The surface to be covered here is crowded with positive charge. Several arginines, lying on helices and on neighbouring loops, surround a smaller greasy and aromatic patch, and a lone glutamate sits among them. A binder has to answer the arginines with acidic or polar groups while still offering something nonpolar to the patch, and it has to avoid crowding long, flexible side chains. The target is an ArpU family transcriptional regulator from Weissella, and the binder is a 92-residue helical minibinder. Both the structures and the rankings discussed here are computed from predicted complexes, judged at the interface; nothing has been measured.

Target sequence: MVLLDTDKRVLNRRATIANVREFFEKEWPTIRAQARVSWAGTKSPVISGMPRASMVGNANDDKFSAHAQATKWVDGVIQACQGMTQLHRHFLELRYFKDMEWLDIEALTDYSTRRGEQIINEAFVMFAYGFIDTYDFRVWR

Starting binder sequence: SAEEEIKEFANELNSLMMDEEVTAFNDKNPKIDDKMSDVEDILEDLLDKVFEGISEKELKKKYKKVKKDIKQFFKEFKKEFKKFLKEVKKSQ

Computed backbone of the complex, before any changes:
Amino acid sequence: MVLLDTDKRVLNRRATIANVREFFEKEWPTIRAQARVSWAGTKSPVISGMPRASMVGNANDDKFSAHAQATKWVDGVIQACQGMTQLHRHFLELRYFKDMEWLDIEALTDYSTRRGEQIINEAFVMFAYGFIDTYDFRVWR
Amino acid sequence: SAEEEIKEFANELNSLMMDEEVTAFNDKNPKIDDKMSDVEDILEDLLDKVFEGISEKELKKKYKKVKKDIKQFFKEFKKEFKKFLKEVKKSQ
């Protein structure tokens, strides 16, 4: 299905891609950790090894609010990724969920790095449209 | 106007680049995929200049140099994509 913007505005594709790239490079690893630490609660050495009672009185509201925000963002990311094609989702997962280097991605997929980066850029635009219920990374001209 | 034509091409290209069937077509047609990327770059460069305040006269001059290439790409793409869709339907 072709995604149509009913507004007469024109998307700034380069700026939109830059916003989403920054999110996946700078914020996504922390968001994943905060949601998993708070949501799963079992695999983080910091949370397992730290008495939670010593933190309850002073940081409980901040920690609970950060976990709720992280869970909302993770849910949004999952939803946005479900809306893209299998090829685009596959490359996004390899690069930003499994943190594979491009040399390894080339070997696994038999796609060149250049082609893979084009697919990632397309995936970032798709992500921006699918993520608007959580945050709007789109930049309009 | 040149600005309106450029915006229409950019919106059409953006929609194509997110389409599932177009993605499948481009994967099997790398030369057309490369031309699509080239047209994207041309359109984004022109739109950057519009946003930066280029005069209509200068924009029209720059657009005239690339207008034929943009139109030829869309004509070629639509023709070949239509053939691709017919082939997909025949295999169903």

In the starting model, three binder helices meet the target. On helix 1, Asn14 hydrogen-bonds to target Arg13 and Tyr129, Met17 lies against Arg13, and Met18 covers Met126 and Tyr129. On helix 2, Glu20 touches Thr85, Thr23 touches His88, and Asp27 meets Tyr111. Helix 3 carries most of the acid: Asp33, Glu40, Asp41, Glu44, Asp45 and Asp48 form salt bridges with Arg115, Arg13, Arg14 and Arg141. This design is the current lead until something displaces it.

The opening candidate carries three helix 3 mutations: glutamate 40 to glutamine, aspartate 41 to asparagine, and leucine 47 to methionine. The calculation disfavors the set, and the current lead stays. Gln40 still lies against target Arg13 but loses its salt bridge, and Asn41 keeps only a marginal contact with Arg14 where Asp41 had a salt bridge. Met47 reaches Val10 as well as Arg141. Two lost charges facing arginines probably matter, though the three mutations cannot be separated.

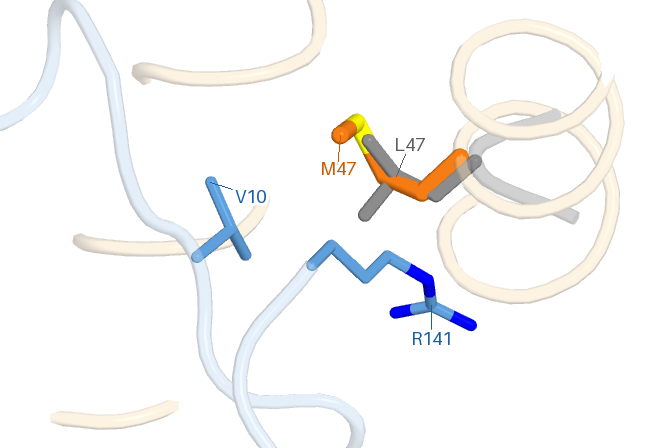
Leucine 47 to methionine beside target residues Val10 and Arg141, with the old side chain gray, the new one orange and the target blue. The close-ups each come from a single predicted structure, whose polar contacts are dashed; a bond that most other predictions lack is treated as absent in the text.

Next, on helix 1, comes asparagine 14 to glutamine. It is strongly disfavored by the calculation, so the lead is unchanged. Asn14 hydrogen-bonds to both Arg13 and Tyr129 of the target; Gln14 keeps the bond to Tyr129, loses the one to Arg13 and settles against Leu11. Nearby, Met17 and Glu44 also lose contacts with Arg13. The amide is the same, so the extra length is the likely problem.

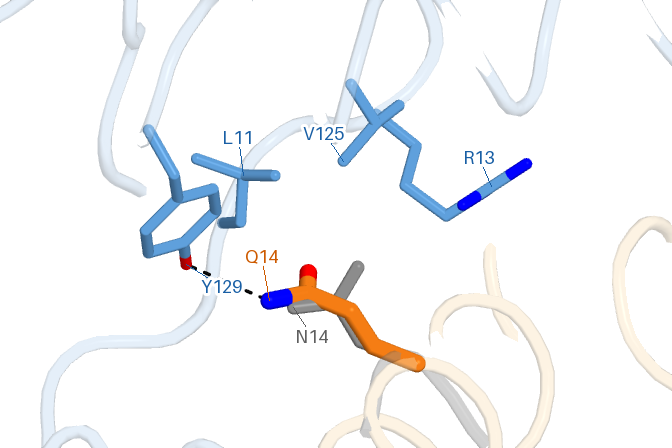
Asparagine 14 to glutamine, near target residues Leu11, Arg13, Val125 and Tyr129.

Another candidate brings in three aromatics: glutamate 20 to phenylalanine on helix 2, and aspartate 34 and glutamate 44 to tryptophan on helix 3. Strongly disfavored as a group, they leave the lead in place. In the lead, Glu20 touches Thr85, Asp34 is at the edge of Arg114 and Gln118, and Glu44 engages Arg13, Arg14 and Arg141. The model no longer places the variant on the target with confidence, so there are no new contacts to read. Bulk and lost charge may both contribute, but no single mutation can be blamed.

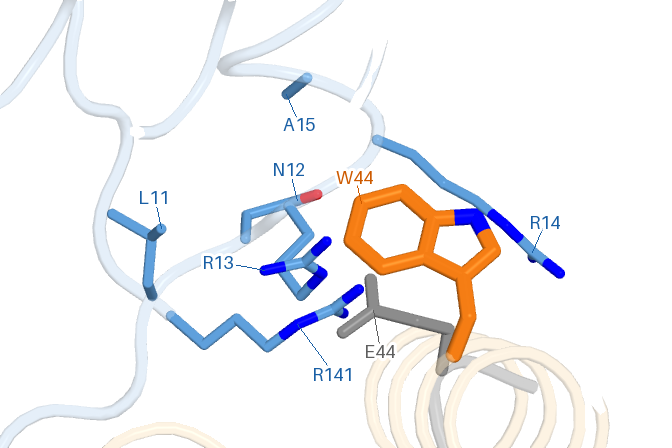
Glutamate 44 to tryptophan, laid onto the earlier design's pose near target residues Arg13, Arg14 and Arg141.

Asparagine 14 to aspartate, glutamate 44 to isoleucine and leucine 47 to phenylalanine are then combined. The calculation strongly disfavors this candidate too, and the lead remains. Before the change, Asn14 bonds to Arg13 and Tyr129, Glu44 holds the arginines, and Leu47 lies on Arg141 while its backbone hydrogen-bonds to that residue. Afterwards the predicted placement is too uncertain to interpret. Isoleucine cannot replace the charge of Glu44, but how much that contributes is unresolved.

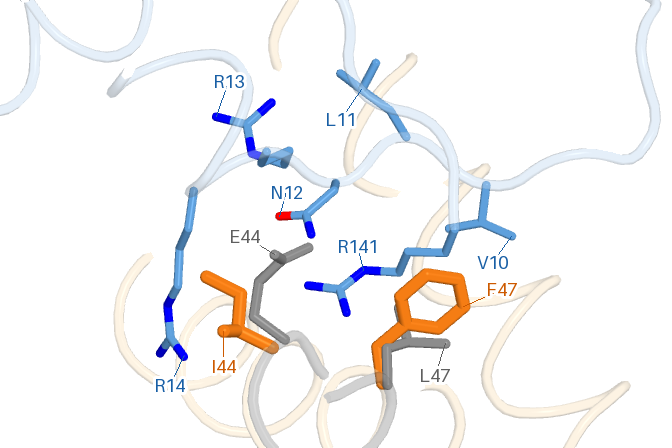
Glutamate 44 to isoleucine and leucine 47 to phenylalanine, laid onto the earlier design's pose near target residues Val10, Arg13, Arg14 and Arg141.

A single helix 1 mutation follows: methionine 17 to leucine. It is favored by the calculation, and the candidate becomes the current lead. Both side chains lie against target Arg13, so the main contact is kept. Around it, Glu40 no longer rests on Arg13, and Asp33 is no longer close to the like-charged Glu122. A more compact nonpolar side chain may suit this spot better, although the contacts alone do not settle why.

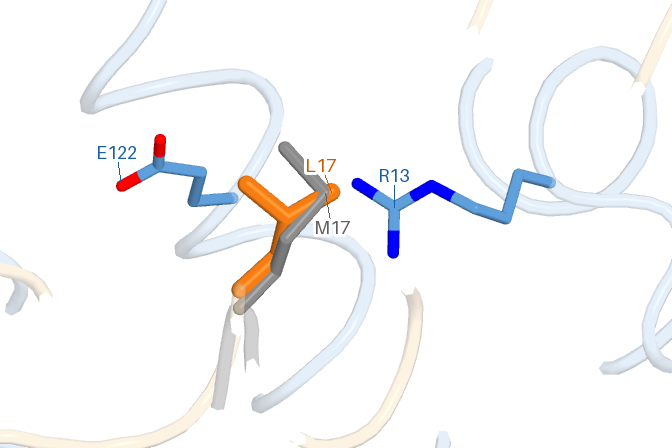
Methionine 17 to leucine, near target residues Arg13 and Glu122.

With Leu17 in place, aspartate 45 to tryptophan is tried on helix 3. The calculation strongly disfavors it, and the lead holds. Asp45 forms a salt bridge with target Arg14, whereas Trp45 finds no lasting contact with the target. Leu47 gains Val10 but loses its backbone hydrogen bond to Arg141, while Phe51 moves onto Arg141. Replacing an acid that pairs with an arginine by a large neutral ring is the plausible cause.

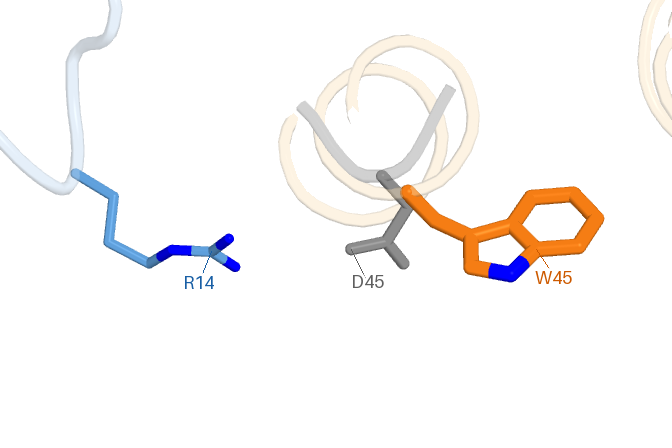
Aspartate 45 to tryptophan, near target residue Arg14.

On helix 2, asparagine 26 to glycine removes a whole side chain. This mutation is strongly disfavored, and the lead does not change. Asn26 only grazes target Arg115, so the lost contact looks too small to account for the result. The variant has no reliably predicted placement. Glycine is flexible and tends to weaken helices, which suggests a cost to the binder's own shape rather than to a particular contact.

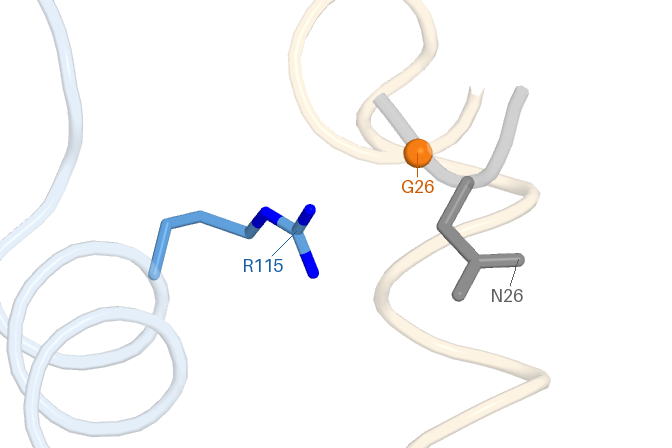
Asparagine 26 to glycine, near target residue Arg115.

The next candidate combines aspartate 27 to threonine on helix 2 with phenylalanine 51 and glutamate 52 to aspartate on helix 3. The calculation favors the combination, which becomes the current lead. Asp27 had touched Tyr111, with a hydrogen bond, and paired with Arg115; Thr27 still touches Tyr111 and hydrogen-bonds to Arg115. Phe51 had no lasting target contact, while Asp51 lies on Arg141 and forms a salt bridge with it. Residue 52 has no lasting contact either way. The new acid at Arg141 is a reasonable explanation, but the gain belongs to the set.

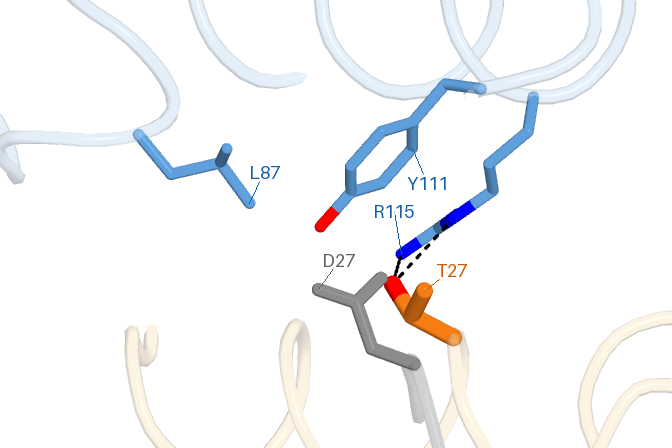
Aspartate 27 to threonine, near target residues Leu87, Tyr111 and Arg115.

Glutamate 12 to lysine reverses a charge on helix 1. The calculation is indifferent, neither favoring nor disfavoring it, and the lead is kept as it was. Neither Glu12 nor Lys12 makes a lasting contact with the target. With no partner in reach, the charge seems to have little to act on.

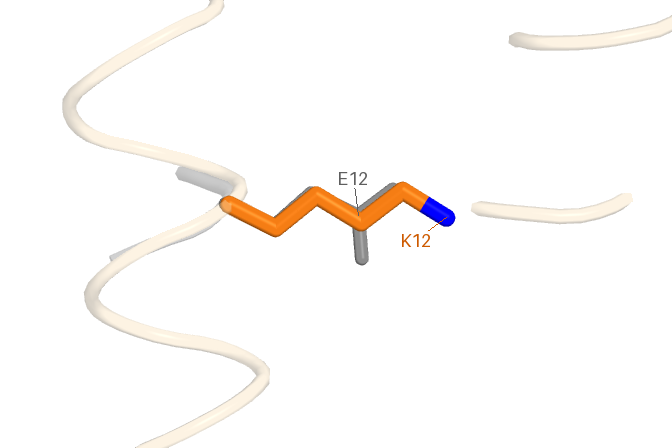
Glutamate 12 to lysine, with no target residue close enough to be drawn.

Glutamate 44 to tryptophan now returns alone on the updated lead. By itself it is disfavored, and the lead stands. Glu44 hydrogen-bonds to the backbone of target Arg13 and Arg14, touches both, and pairs with Arg141. Trp44 still covers Arg13 and Arg14 but drops the hydrogen bonds and the salt bridge. Asn14 also loses its contacts with Arg13 and Tyr129. The large ring probably disturbs its surroundings as well as lacking the needed charge.

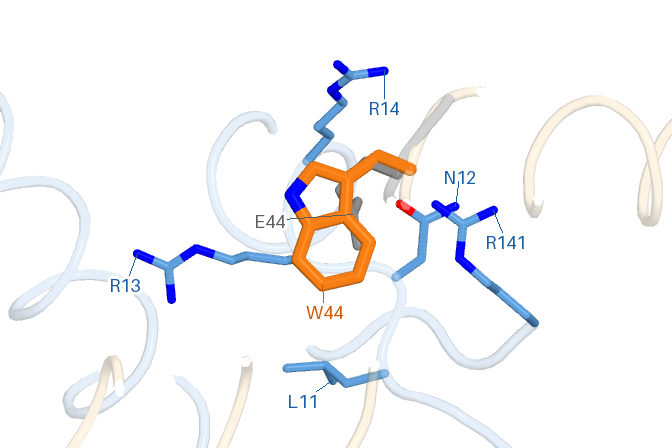
Glutamate 44 to tryptophan, near target residues Leu11, Asn12, Arg13, Arg14 and Arg141.

Back at position 45, the mutation is aspartate to isoleucine. The calculation disfavors it, leaving the lead untouched. As with tryptophan here, the salt bridge to target Arg14 disappears and the new side chain has no steady partner. Ser37 loses a hydrogen bond to Gln118, and Glu44 loses those to the backbone of Arg13 and Arg14. A smaller nonpolar group fares no better in kind: what seems to be missing is the negative charge.

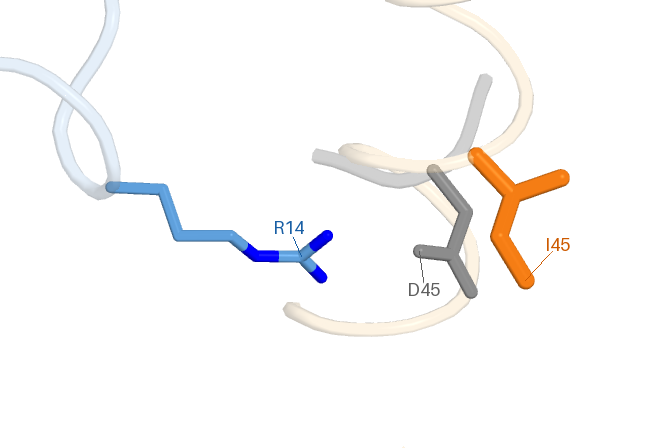
Aspartate 45 to isoleucine, near target residue Arg14.

Glutamate 44 to proline puts a rigid residue within helix 3. Strongly disfavored by the calculation, it does not replace the lead. Pro44 keeps some contact with target Arg14 but loses the backbone hydrogen bonds to Arg13 and Arg14 and the salt bridge with Arg141. Leu47 also gives up its backbone hydrogen bond to Arg141. Proline commonly disrupts helices, so damage to the helix itself is a likely part of the cost.

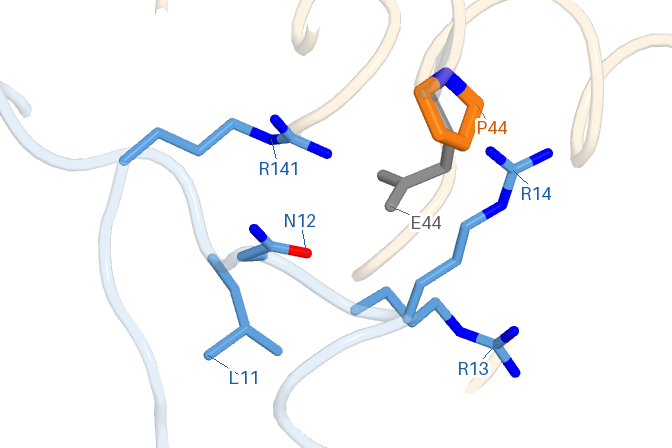
Glutamate 44 to proline, near target residues Leu11, Asn12, Arg13, Arg14 and Arg141.

At the start of helix 3, aspartate 33 becomes asparagine. This is favored by the calculation, and the candidate takes over as the current lead. Asp33 forms salt bridges with target Arg114 and Arg115; Asn33 gives these up and hydrogen-bonds to Gln118 instead. Losing two charge pairs would not obviously help, and the contacts do not fully explain the gain. A neutral amide may simply suit a polar neighbour such as Gln118.

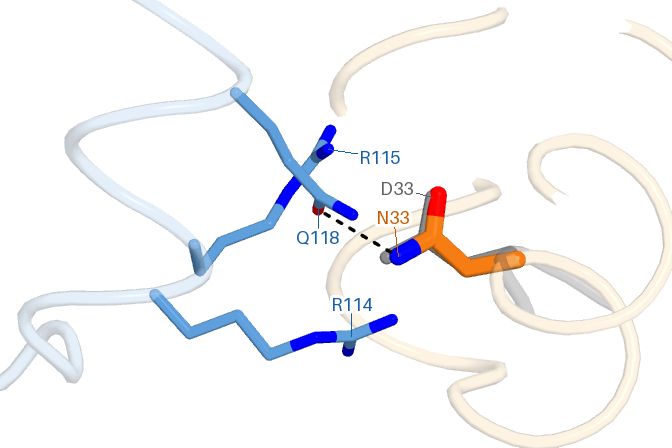
Aspartate 33 to asparagine, near target residues Arg114, Arg115 and Gln118.

Now glutamate 44 to serine shortens the side chain and removes its charge. The calculation sees no real difference, so the lead is retained. Ser44 still touches target Arg14 but loses the backbone hydrogen bonds to Arg13 and Arg14 and the salt bridge with Arg141. Asp48 and Asp51 also pair with Arg141 in the lead, which may cushion the loss.

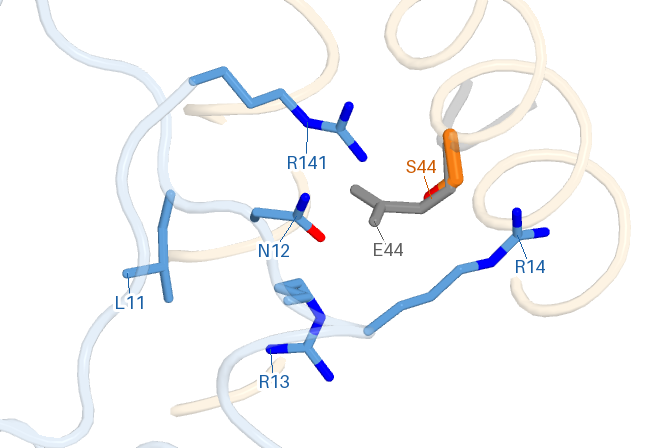
Glutamate 44 to serine, near target residues Leu11, Asn12, Arg13, Arg14 and Arg141.

Aspartate 41 to arginine sets a positive side chain near a positive target residue. Surprisingly, it is neither favored nor disfavored, and the lead remains. The salt bridge between Asp41 and target Arg14 is lost, and Arg41 only grazes that residue. Asp45 and Asp48 also pair with Arg14 in the lead, so this charge may be partly redundant.

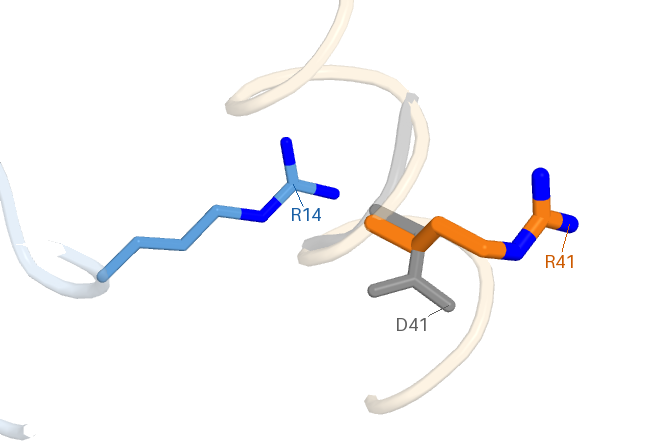
Aspartate 41 to arginine, near target residue Arg14.

A subtler mutation, glutamate 44 to aspartate, keeps the acid and shortens its reach. It comes out level with the lead, which is not replaced. Asp44 touches target Arg14 and forms salt bridges with Arg14 and Arg141, but no longer hydrogen-bonds to the backbone of Arg13 and Arg14. Keeping the charge plausibly offsets the loss of those bonds.

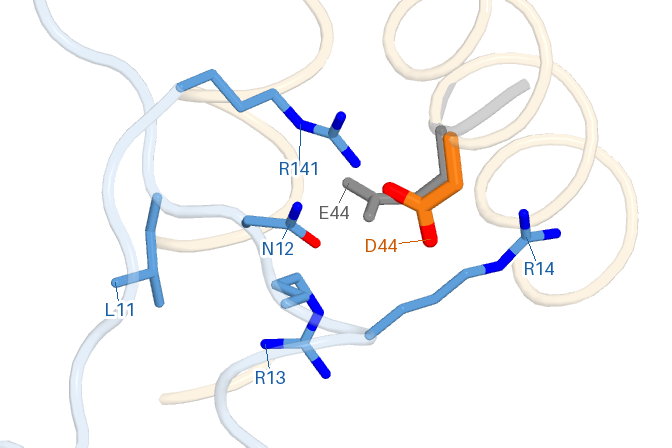
Glutamate 44 to aspartate, near target residues Leu11, Asn12, Arg13, Arg14 and Arg141.

Three mutations then arrive together: threonine 27 to isoleucine, asparagine 33 to threonine, and aspartate 48 to tyrosine. The calculation disfavors the candidate, and the lead is unchanged. Ile27 swaps Tyr111 and the hydrogen bond to Arg115 for contact with Leu87. Thr33 loses the bond to Gln118 and lightly touches Arg115, while Tyr48 loses salt bridges with Arg14 and Arg141. Elsewhere, some contacts form and others vanish. The common thread is lost polar pairing, but the shares cannot be divided.

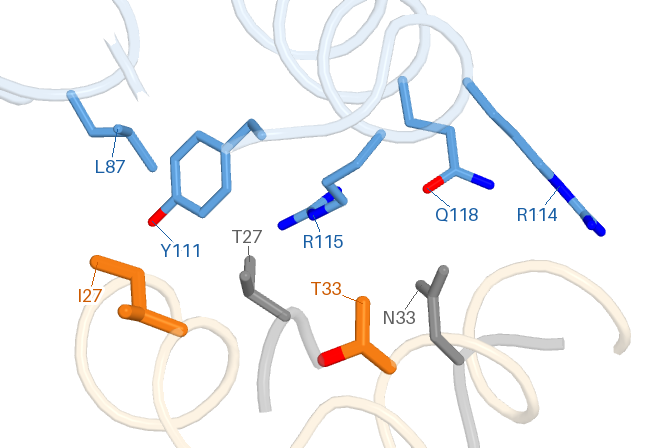
Threonine 27 to isoleucine and asparagine 33 to threonine, near target residues Leu87, Tyr111, Arg114, Arg115 and Gln118.

Asparagine 11 to glutamate adds an acid on helix 1. The calculation rates it on a par with the lead, which therefore stays. Asn11 grazes target Arg9, Val10 and Leu11, while Glu11 lies against Val10. The added charge forms no salt bridge, which fits the lack of a clear effect.

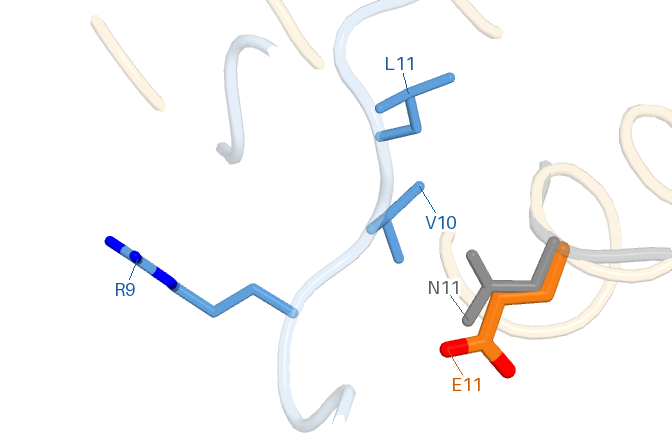
Asparagine 11 to glutamate, near target residues Arg9, Val10 and Leu11.

The best design overall is therefore the lead established by asparagine 33. It also carries leucine 17, threonine 27, aspartate 51 and aspartate 52, and the calculation favors it by a wide margin over the starting binder.

Final binder sequence: SAEEEIKEFANELNSLLMDEEVTAFNTKNPKINDKMSDVEDILEDLLDKVDDGISEKELKKKYKKVKKDIKQFFKEFKKEFKKFLKEVKKSQ

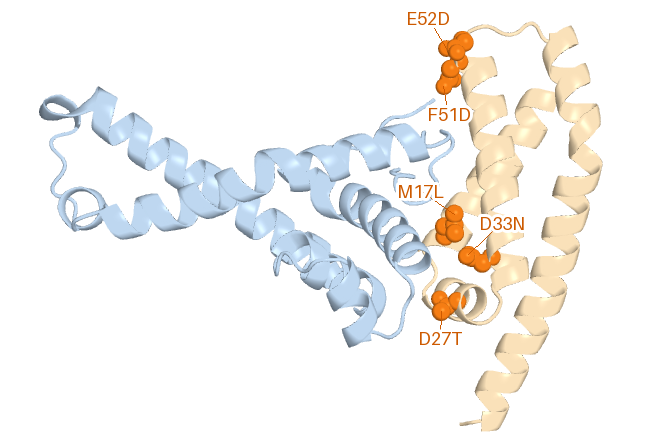
The whole final complex, with the target pale blue, the binder pale orange and the side chains that differ from the start shown as orange spheres.

The predictions favor a binder that meets this target's arginines with well-placed acids, mostly along helix 3. Position 45 calls most clearly for aspartate facing Arg14, since both nonpolar replacements are disfavored. Position 44 is more tolerant: glutamate, aspartate and serine rank alike, but tryptophan and proline do not suit it. Aspartate 41 appears dispensable on its own. Aspartate 51 offers a further partner for Arg141, and aspartate 48 pairs with Arg14 and Arg141, although both were tested only within combinations. More acid is not always better, as the neutral asparagine at 33 shows.

On helix 1, position 14 wants the short amide of asparagine, which reaches both Arg13 and Tyr129. Position 17 favors leucine against Arg13, and Met18, never varied, supplies nonpolar cover for Val125, Met126 and Tyr129. On helix 2, threonine at 27 serves Tyr111 and Arg115, though its own contribution is not isolated, and position 26 should not be glycine. Leucine 47 is worth keeping beside Arg141, with the caution that its replacements were never tried alone. Positions 11 and 12 leave room for change. What to avoid, as far as these predictions go, is bulky or greasy side chains where an acid pairs with an arginine, and residues that loosen or break the helices.